The target is a MORN repeat protein from Flavobacteriaceae.

Target sequence: MKYCKIPTLLIALLSLYFSIAQEANQIKSKNYCTEIGRFDLLIDNDEVAGAYYLAHKNALGGVWGRLEGKTMRGRWHDADGKGDIIITFNEDFSFFTADYRSEDEPEKWYKDSWHGSLRPNDSTTFDFDGKTYRCE

Starting nanobody, numbered sequentially along the chain: EVQLVESGGGLVQPGGSLTLSCAASGFTVSSYIMAWYRQAPGKKRELVAGISRSGSTVYDDSVKGRFTISRDNAKNSVYLQMNSLRAEDTAVYYCARRAGPPGDSFRSVWGQGTLVTVSS

Backbone model:
């Protein structure tokens, strides 16, 4: 036997540490209502993978990027095109704004051009800032 | 060519179990965040479960404790184990590859779906 004896207290502390670390590394799911419908985010540490539906193409669009603090910088790609996107969240991630550009127009950023609000339970619409949005 | 093919759907009684399978080709499942979605008749598509590249998982609250997403890298496949099924779980279930890093095809992709009907 090559194993050394580890004190019971140390084993308990290591077990607690691993449990806390596993919880901190769990993937998160957030669903937003946006001007174009639902936007579903899966967030794994700093990696963000988002999906939205393009009704006029009956196709899924995608966003992928890295989150630093409250800002995700990444790429978008759908049936209409592809380009860069920056998504900025508020403090509790209940709301975001986004800037994007198309590869076809690399000098032009569409600033504050896309918005999302965390989807309320069972609601297909929500009110905020005096406006009503649909997220169907 | 990237393809996702769902299977394992069927008719099952409330309280029953099913395992859905998603066979992927044209890419490696462990290189992407993978997910299961469902769409009930007359309702919108909703996320059910997700699995990260590292294997961490997430579930919609309505399925937590009943459903388990898993991945078999050797078979290039993703699974959804569904237990304690309820009538409200009736839907078409879709496997999805979420967008990934630039330099590969990073567009989100989903399959044609498999029907699960929970009825007595």
């Amino acid at each position: 036997m090559k194993y050394c004896k580890i004190p019971t207290l140390l084993i308990a502390l290591l077990s607690l540490y691993f449990s806390i670390a596993q919880e901190a590394n769990q993937i998160k799911s957030k669903n937003y209502c946006t001007e174009i419908g639902r936007f579903d985010l899966l967030i794994d540490n700093d990696e963000v993978a988002g999906a939205y539906y393009l009704a006029h193409k009956n196709a899924l669009g995608g966003v992928w990027g890295r989150l630093e603090g409250k800002t995700m910088r990444g790429r978008w790609h759908d049936a209409d095109g592809k380009g860069d996107i920056i998504i900025t969240f508020n403090e509790d991630f209940s709301f975001f704004t986004a800037d994007y550009r198309s590869e076809d127009e690399p000098e032009k950023w569409y600033k504050d051009s896309w918005h999302g609000s965390l989807r309320p339970n069972d609601s297909t619409t929500f009110d905020f800032d005096g406006k009503t949005y649909r997220c169907e | 060519e990237v393809q996702l093919v769902e299977s394992g759907g069927g008719l099952v009684q409330p309280g029953g179990s099913l395992t859905l399978s998603c066979a992927a080709s044209g890419f490696t499942v462990s290189s992407y965040i993978m997910a299961w979605y469902r769409q009930a008749p007359g309702k919108k598509r909703e996320l059910v479960a997700g699995i990260s590249r590292s294997g961490s998982t997430v579930y919609d609250d309505s399925v937590k404790g009943r459903f388990t997403i898993s991945r078999d890298n050797a078979k290039n496949s993703v699974y959804l184990q569904m237990n304690s099924l309820r009538a409200e779980d009736t839907a078409v279930y879709y496997c999805a590859r979420r967008a990934g890093p630039p330099g590969d095809s990073f567009r989100s992709v989903w399959g044609q779906g498999t029907l699960v009907t929970v009825s007595s």

All structures and binding outcomes here are computed rather than measured.

Should S to Y at position 56 go into the affinity-maturation round? No; it is predicted to undermine binding severely. In the parent, the best design so far, S56 of CDR2 rests against target I27 and hydrogen-bonds to the backbone of target N25. The candidate cannot be placed reliably on the target, perhaps because tyrosine is too bulky for such a close approach.

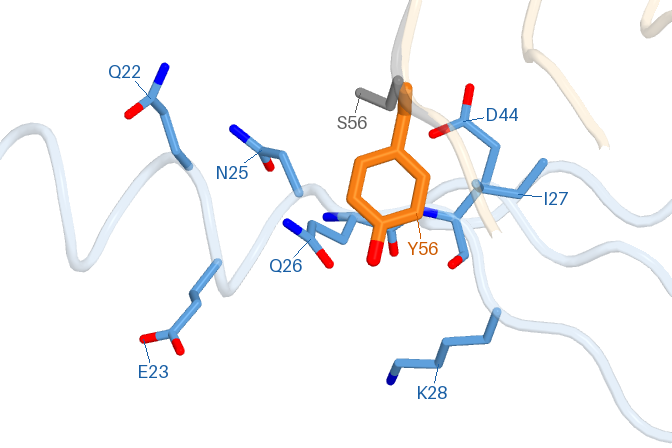
S to Y at position 56 laid onto the parent's pose, with the old side chain gray, the new one orange, and target residues including N25 and I27 blue. In every panel, a dashed line is a polar contact in that particular model; the text counts only contacts that most of the models share.

Does S to N at position 54 help or harm binding? It harms it, by prediction. The parent's S54, in CDR2, only grazes target D44. With no dependable structure for the asparagine candidate, the contacts do not explain the loss.

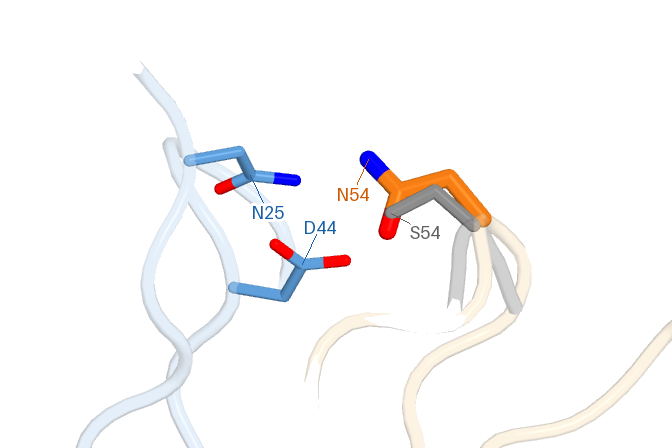
S to N at position 54, beside target N25 and D44.

Does S to T at position 56 weaken or strengthen the association? It is predicted to weaken it. Threonine keeps a hydroxyl, but whether it keeps serine's contacts with target N25 and I27 is unresolved. Since tyrosine also loses, space here may be too tight for even an extra methyl group.

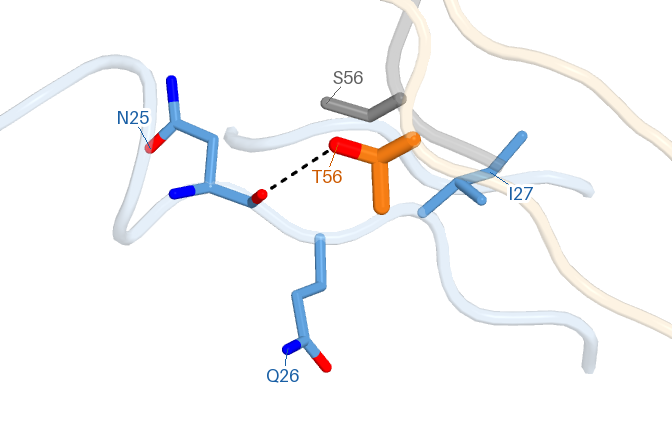
S to T at position 56, with target N25, Q26 and I27.

True or false: I to N at position 33 would favor binding. False; it is expected to disfavor it. The parent's I33, in CDR1, lies against target L42. The candidate's placement is uncertain, but a polar amide is probably a poor partner for that leucine.

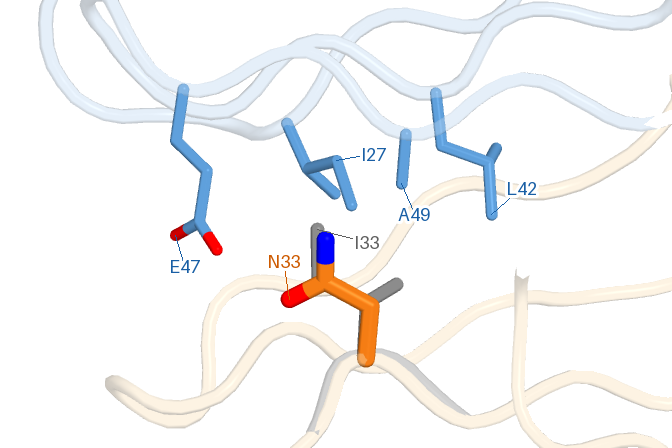
I to N at position 33 on the parent's pose, near target I27 and L42.

Is A to L at position 99 worth carrying forward? No; modelled binding suffers. The parent's A99, in CDR3, sits against target G62, where the lack of a side chain lets the binder come close to the strand. Leucine yields no convincing complex and may hold the surfaces apart.

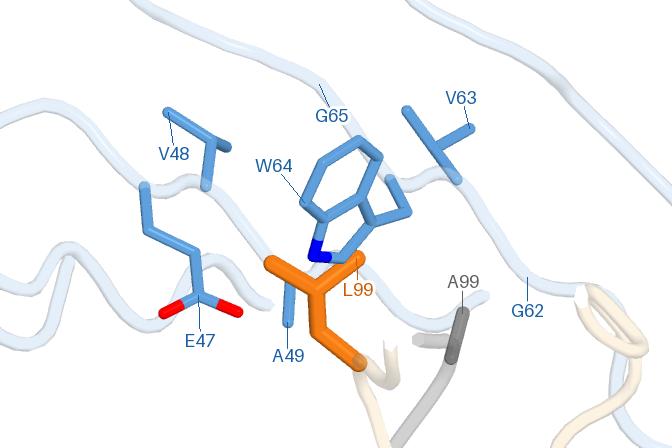
A to L at position 99 on the parent's pose, near target G62, V63 and W64.

Plainly, does A to V at position 99 help or harm? It harms predicted binding. Valine is smaller than leucine, yet this candidate also lacks a reliable fit. Branching next to the backbone may crowd the spot where alanine's methyl meets target G62.

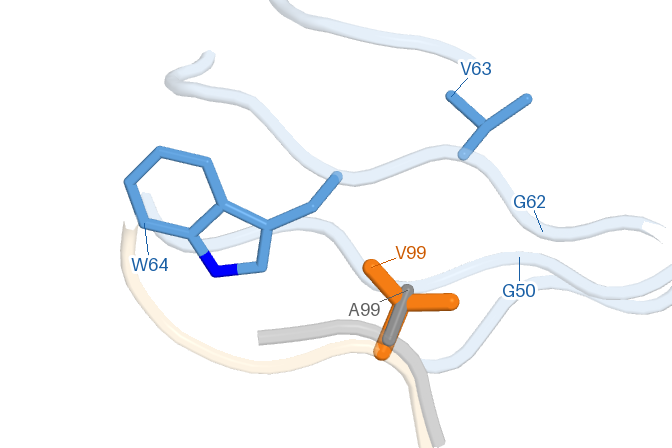
A to V at position 99, with target G50, G62 and V63.

Does S to R at position 108 loosen or tighten the complex? It loosens it in the prediction. The parent's S108, in CDR3, touches target L60. Arginine's contacts cannot be established, but a long, charged side chain plausibly fits badly beside this hydrophobic residue.

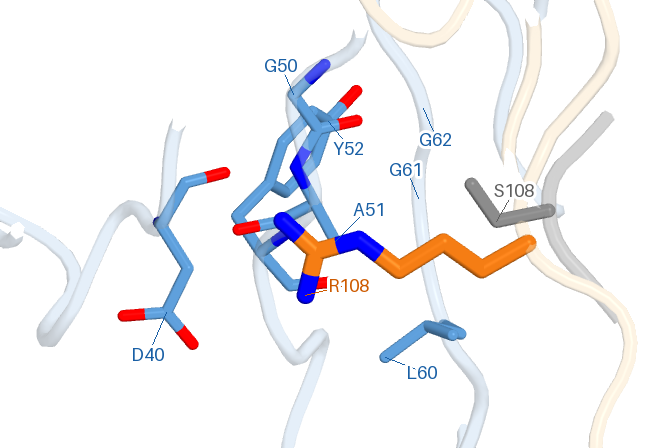
S to R at position 108 on the parent's pose, near target G50, Y52 and L60.

True or false: P to A at position 101 would improve on the parent. False; computed binding declines. The ring of P101, in CDR3, lies against target W64, a common pairing of proline with an aromatic surface. The candidate has no clear binding geometry, and alanine may give up both contact area and loop stiffness.

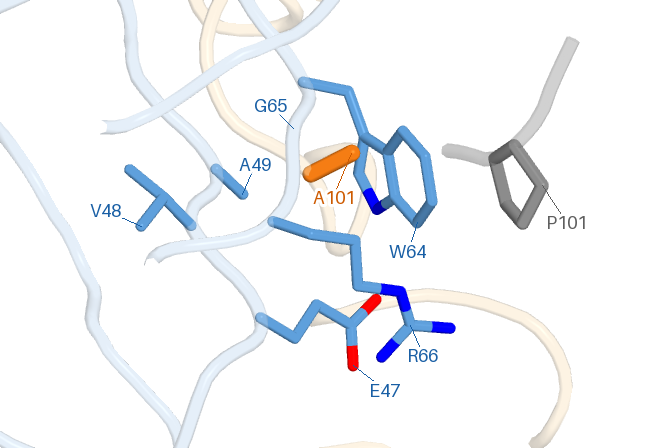
P to A at position 101 on the parent's pose, near target W64.

Should T to L at position 57 be kept? No; it is expected to reduce binding. The parent's T57, in CDR2, makes only glancing contact with target I27, and the leucine candidate cannot be positioned with confidence. The contacts leave this result unexplained.

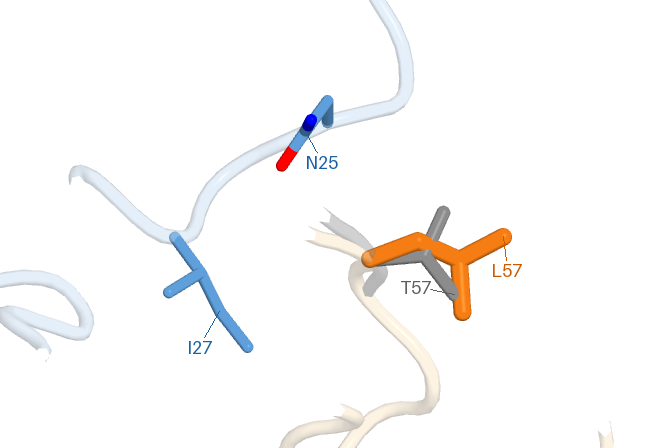
T to L at position 57, with target N25 and I27.

Does R to K at position 98 help or harm binding? It helps greatly, by prediction, and this candidate becomes the parent. R98, in CDR3, hydrogen-bonds to the backbone of target D40 and A49 and lies against target L42, A49 and G50. Lysine gives up the hydrogen bond to A49, keeps the rest, and adds a salt bridge to D40. Both side chains are positive, so the gain probably comes from geometry: the shorter lysine seems to put its charge where the aspartate can pair with it.

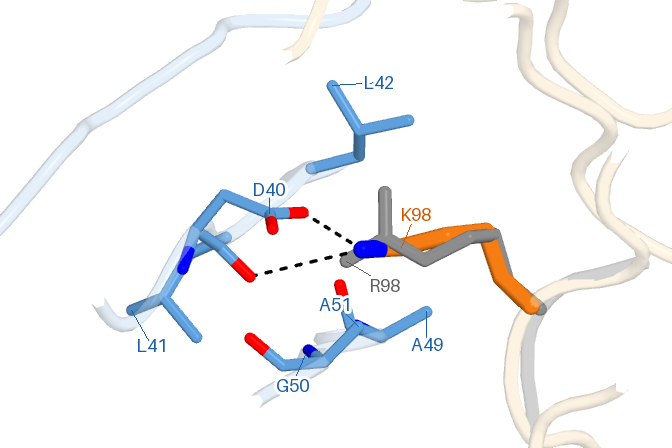
R to K at position 98, with target D40, L42, A49 and G50.

Does G to Q at position 100 weaken or strengthen the association? It sharply weakens it in the model. G100, in CDR3 of the K98 parent, just brushes target W64, and the candidate has no trustworthy placement. Glycine may allow a loop shape that glutamine adopts less easily.

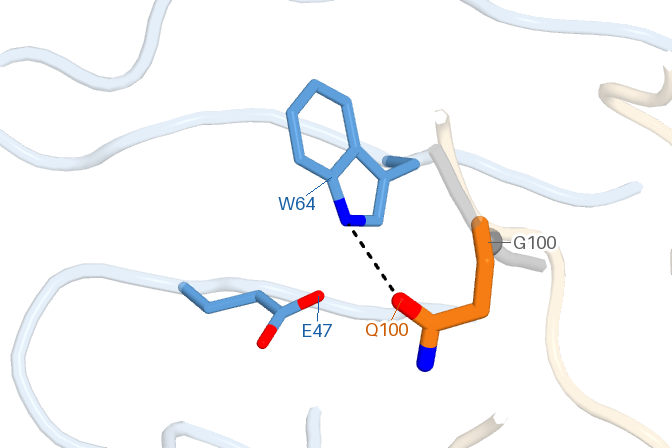
G to Q at position 100, with target E47 and W64.

True or false: A to R at position 99 would favor binding. False; predicted binding falls steeply. In this parent, A99 nestles against target G62 and V63. Like leucine and valine, arginine gives no credible complex, suggesting that size is the shared problem, with buried charge a possible extra cost.

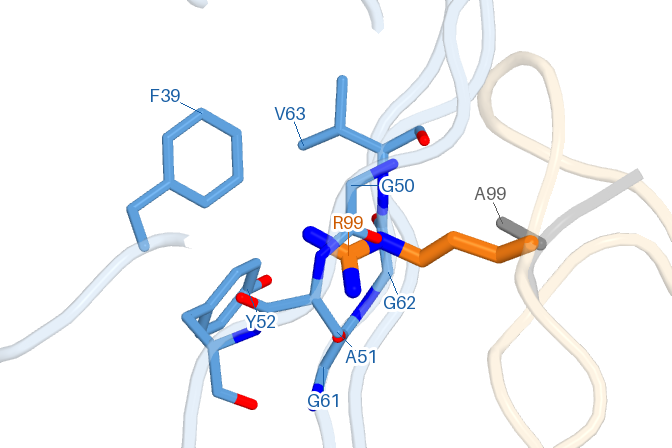
A to R at position 99 on the parent's pose, near target Y52, G62 and V63.

Should R to K at position 53 go into the next round? Yes; it is predicted to boost binding, and it joins K98 in the parent. R53, in CDR2, forms a salt bridge with target E47 but also sits near the positive target R66. Lysine keeps the bridge without that close approach, which likely eases repulsion. A backbone hydrogen bond also appears between binder T57 and target Q26 and may contribute.

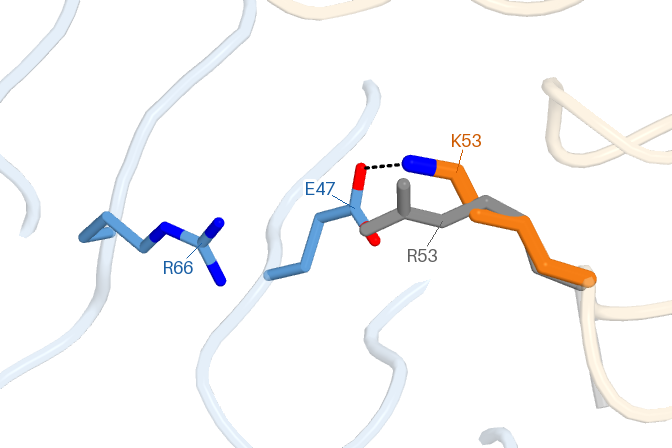
R to K at position 53, with target E47 and R66.

With both lysines in place, does G to Q at position 100 help or harm? It harms modelled binding. Glutamine settles against target W64, which glycine hardly reaches, but binder P102 loses its own contact with that tryptophan. Binder I33 also parts from target I27, and binder K44 from target R38. The local gain seems to cost fit across the interface.

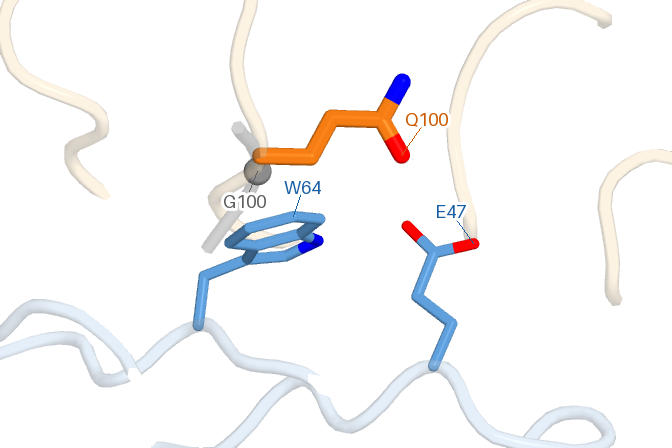
G to Q at position 100, alongside target E47 and W64.

Does V to F at position 58 weaken or strengthen the association? It is predicted to weaken it greatly. V58, in CDR2, touches target I27 and S29, and phenylalanine keeps both while reaching target L42. However, binder I33 and S56 lose contact with target I27, including a hydrogen bond from S56 to its backbone. The larger ring appears to dislodge its neighbors.

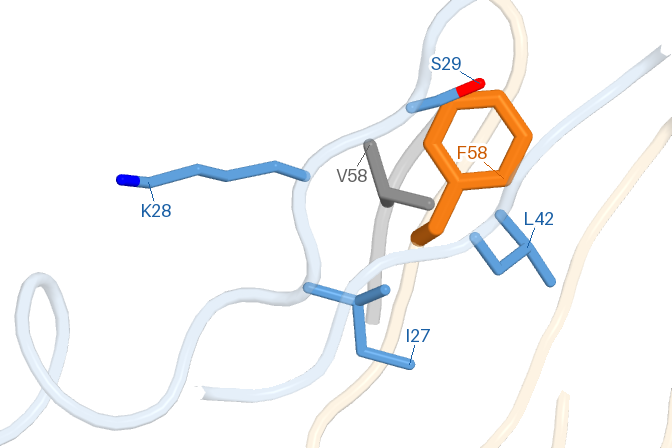
V to F at position 58, with target I27, S29 and L42.

True or false: I to W at position 33 would favor binding. False; computed binding is far poorer. The parent's I33 now meets both target I27 and L42, while the tryptophan candidate finds no dependable fit. Taken with the asparagine result, this suggests that the site needs moderate size as well as hydrophobicity.

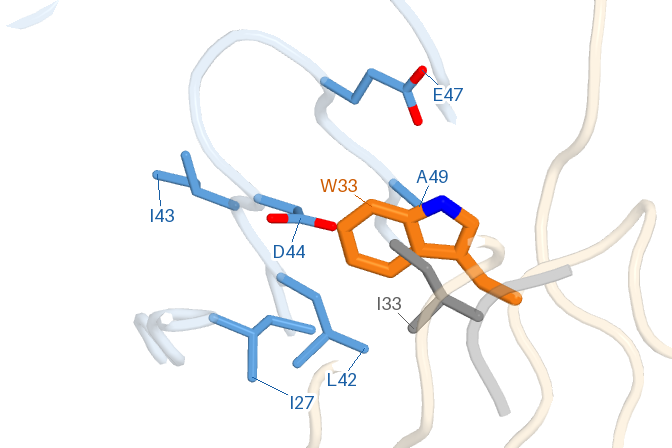
I to W at position 33, with target I27, L42 and D44.

Does F to M at position 106 belong in the affinity-maturation round? It is optional; predicted binding is about the same, and the parent keeps phenylalanine. F106, in CDR3, lies against target R75, H77 and K82. Flexible methionine keeps R75 and H77 and trades K82 for target W64, while binder R45 gains contact with target L60. These changes seem to balance out.

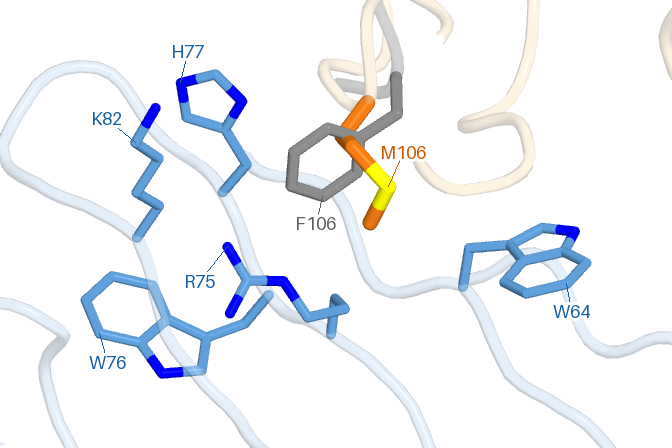
F to M at position 106, with target W64, R75, H77 and K82.

The best design in the series carries two substitutions, R to K at positions 53 and 98. It ranks far above the start in predicted binding, and its interface is modelled with moderate confidence.

Final sequence: EVQLVESGGGLVQPGGSLTLSCAASGFTVSSYIMAWYRQAPGKKRELVAGISKSGSTVYDDSVKGRFTISRDNAKNSVYLQMNSLRAEDTAVYYCARKAGPPGDSFRSVWGQGTLVTVSS

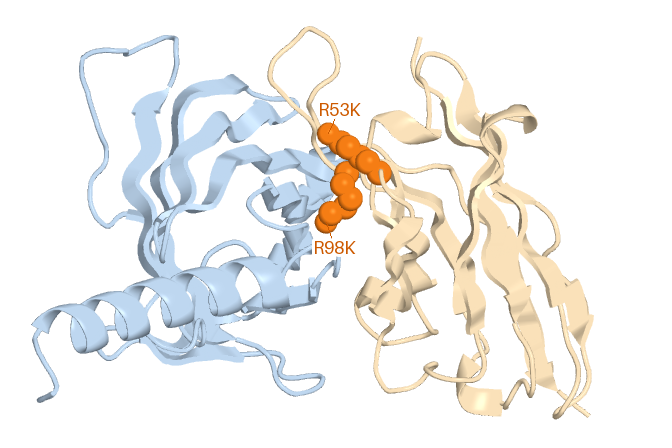
The final complex, with the target pale blue, the binder pale orange, and binder K53 and K98 as orange spheres.

What does this target want from a binder? The predictions favor precisely placed positive charge. Lysine at 98 pairs with target D40, and lysine at 53 pairs with target E47 while staying clear of target R66. Arginine does less well at both.

Around these charges, they favor hydrophobic side chains that fit closely: I33 against target I27 and L42, V58 against target I27 and S29, and P101 against target W64. Position 106 accepts phenylalanine or methionine beside target R75 and H77. The binder's framework also takes part in the final model, with Y37 and R45 engaging target D40 and W110 meeting target Y53 and L60, though no candidate tests those positions.

Where the binder approaches the target's backbone, the predictions favor small residues: alanine at 99, and serine at 56 and 108, both of which hydrogen-bond to it in the final model. They also favor keeping binder S54, T57 and G100, for reasons that are less clear. They argue against a polar side chain at 33 and against added bulk at 33, 56, 58, 99, 100 or 108, even when the larger residue makes a new contact of its own.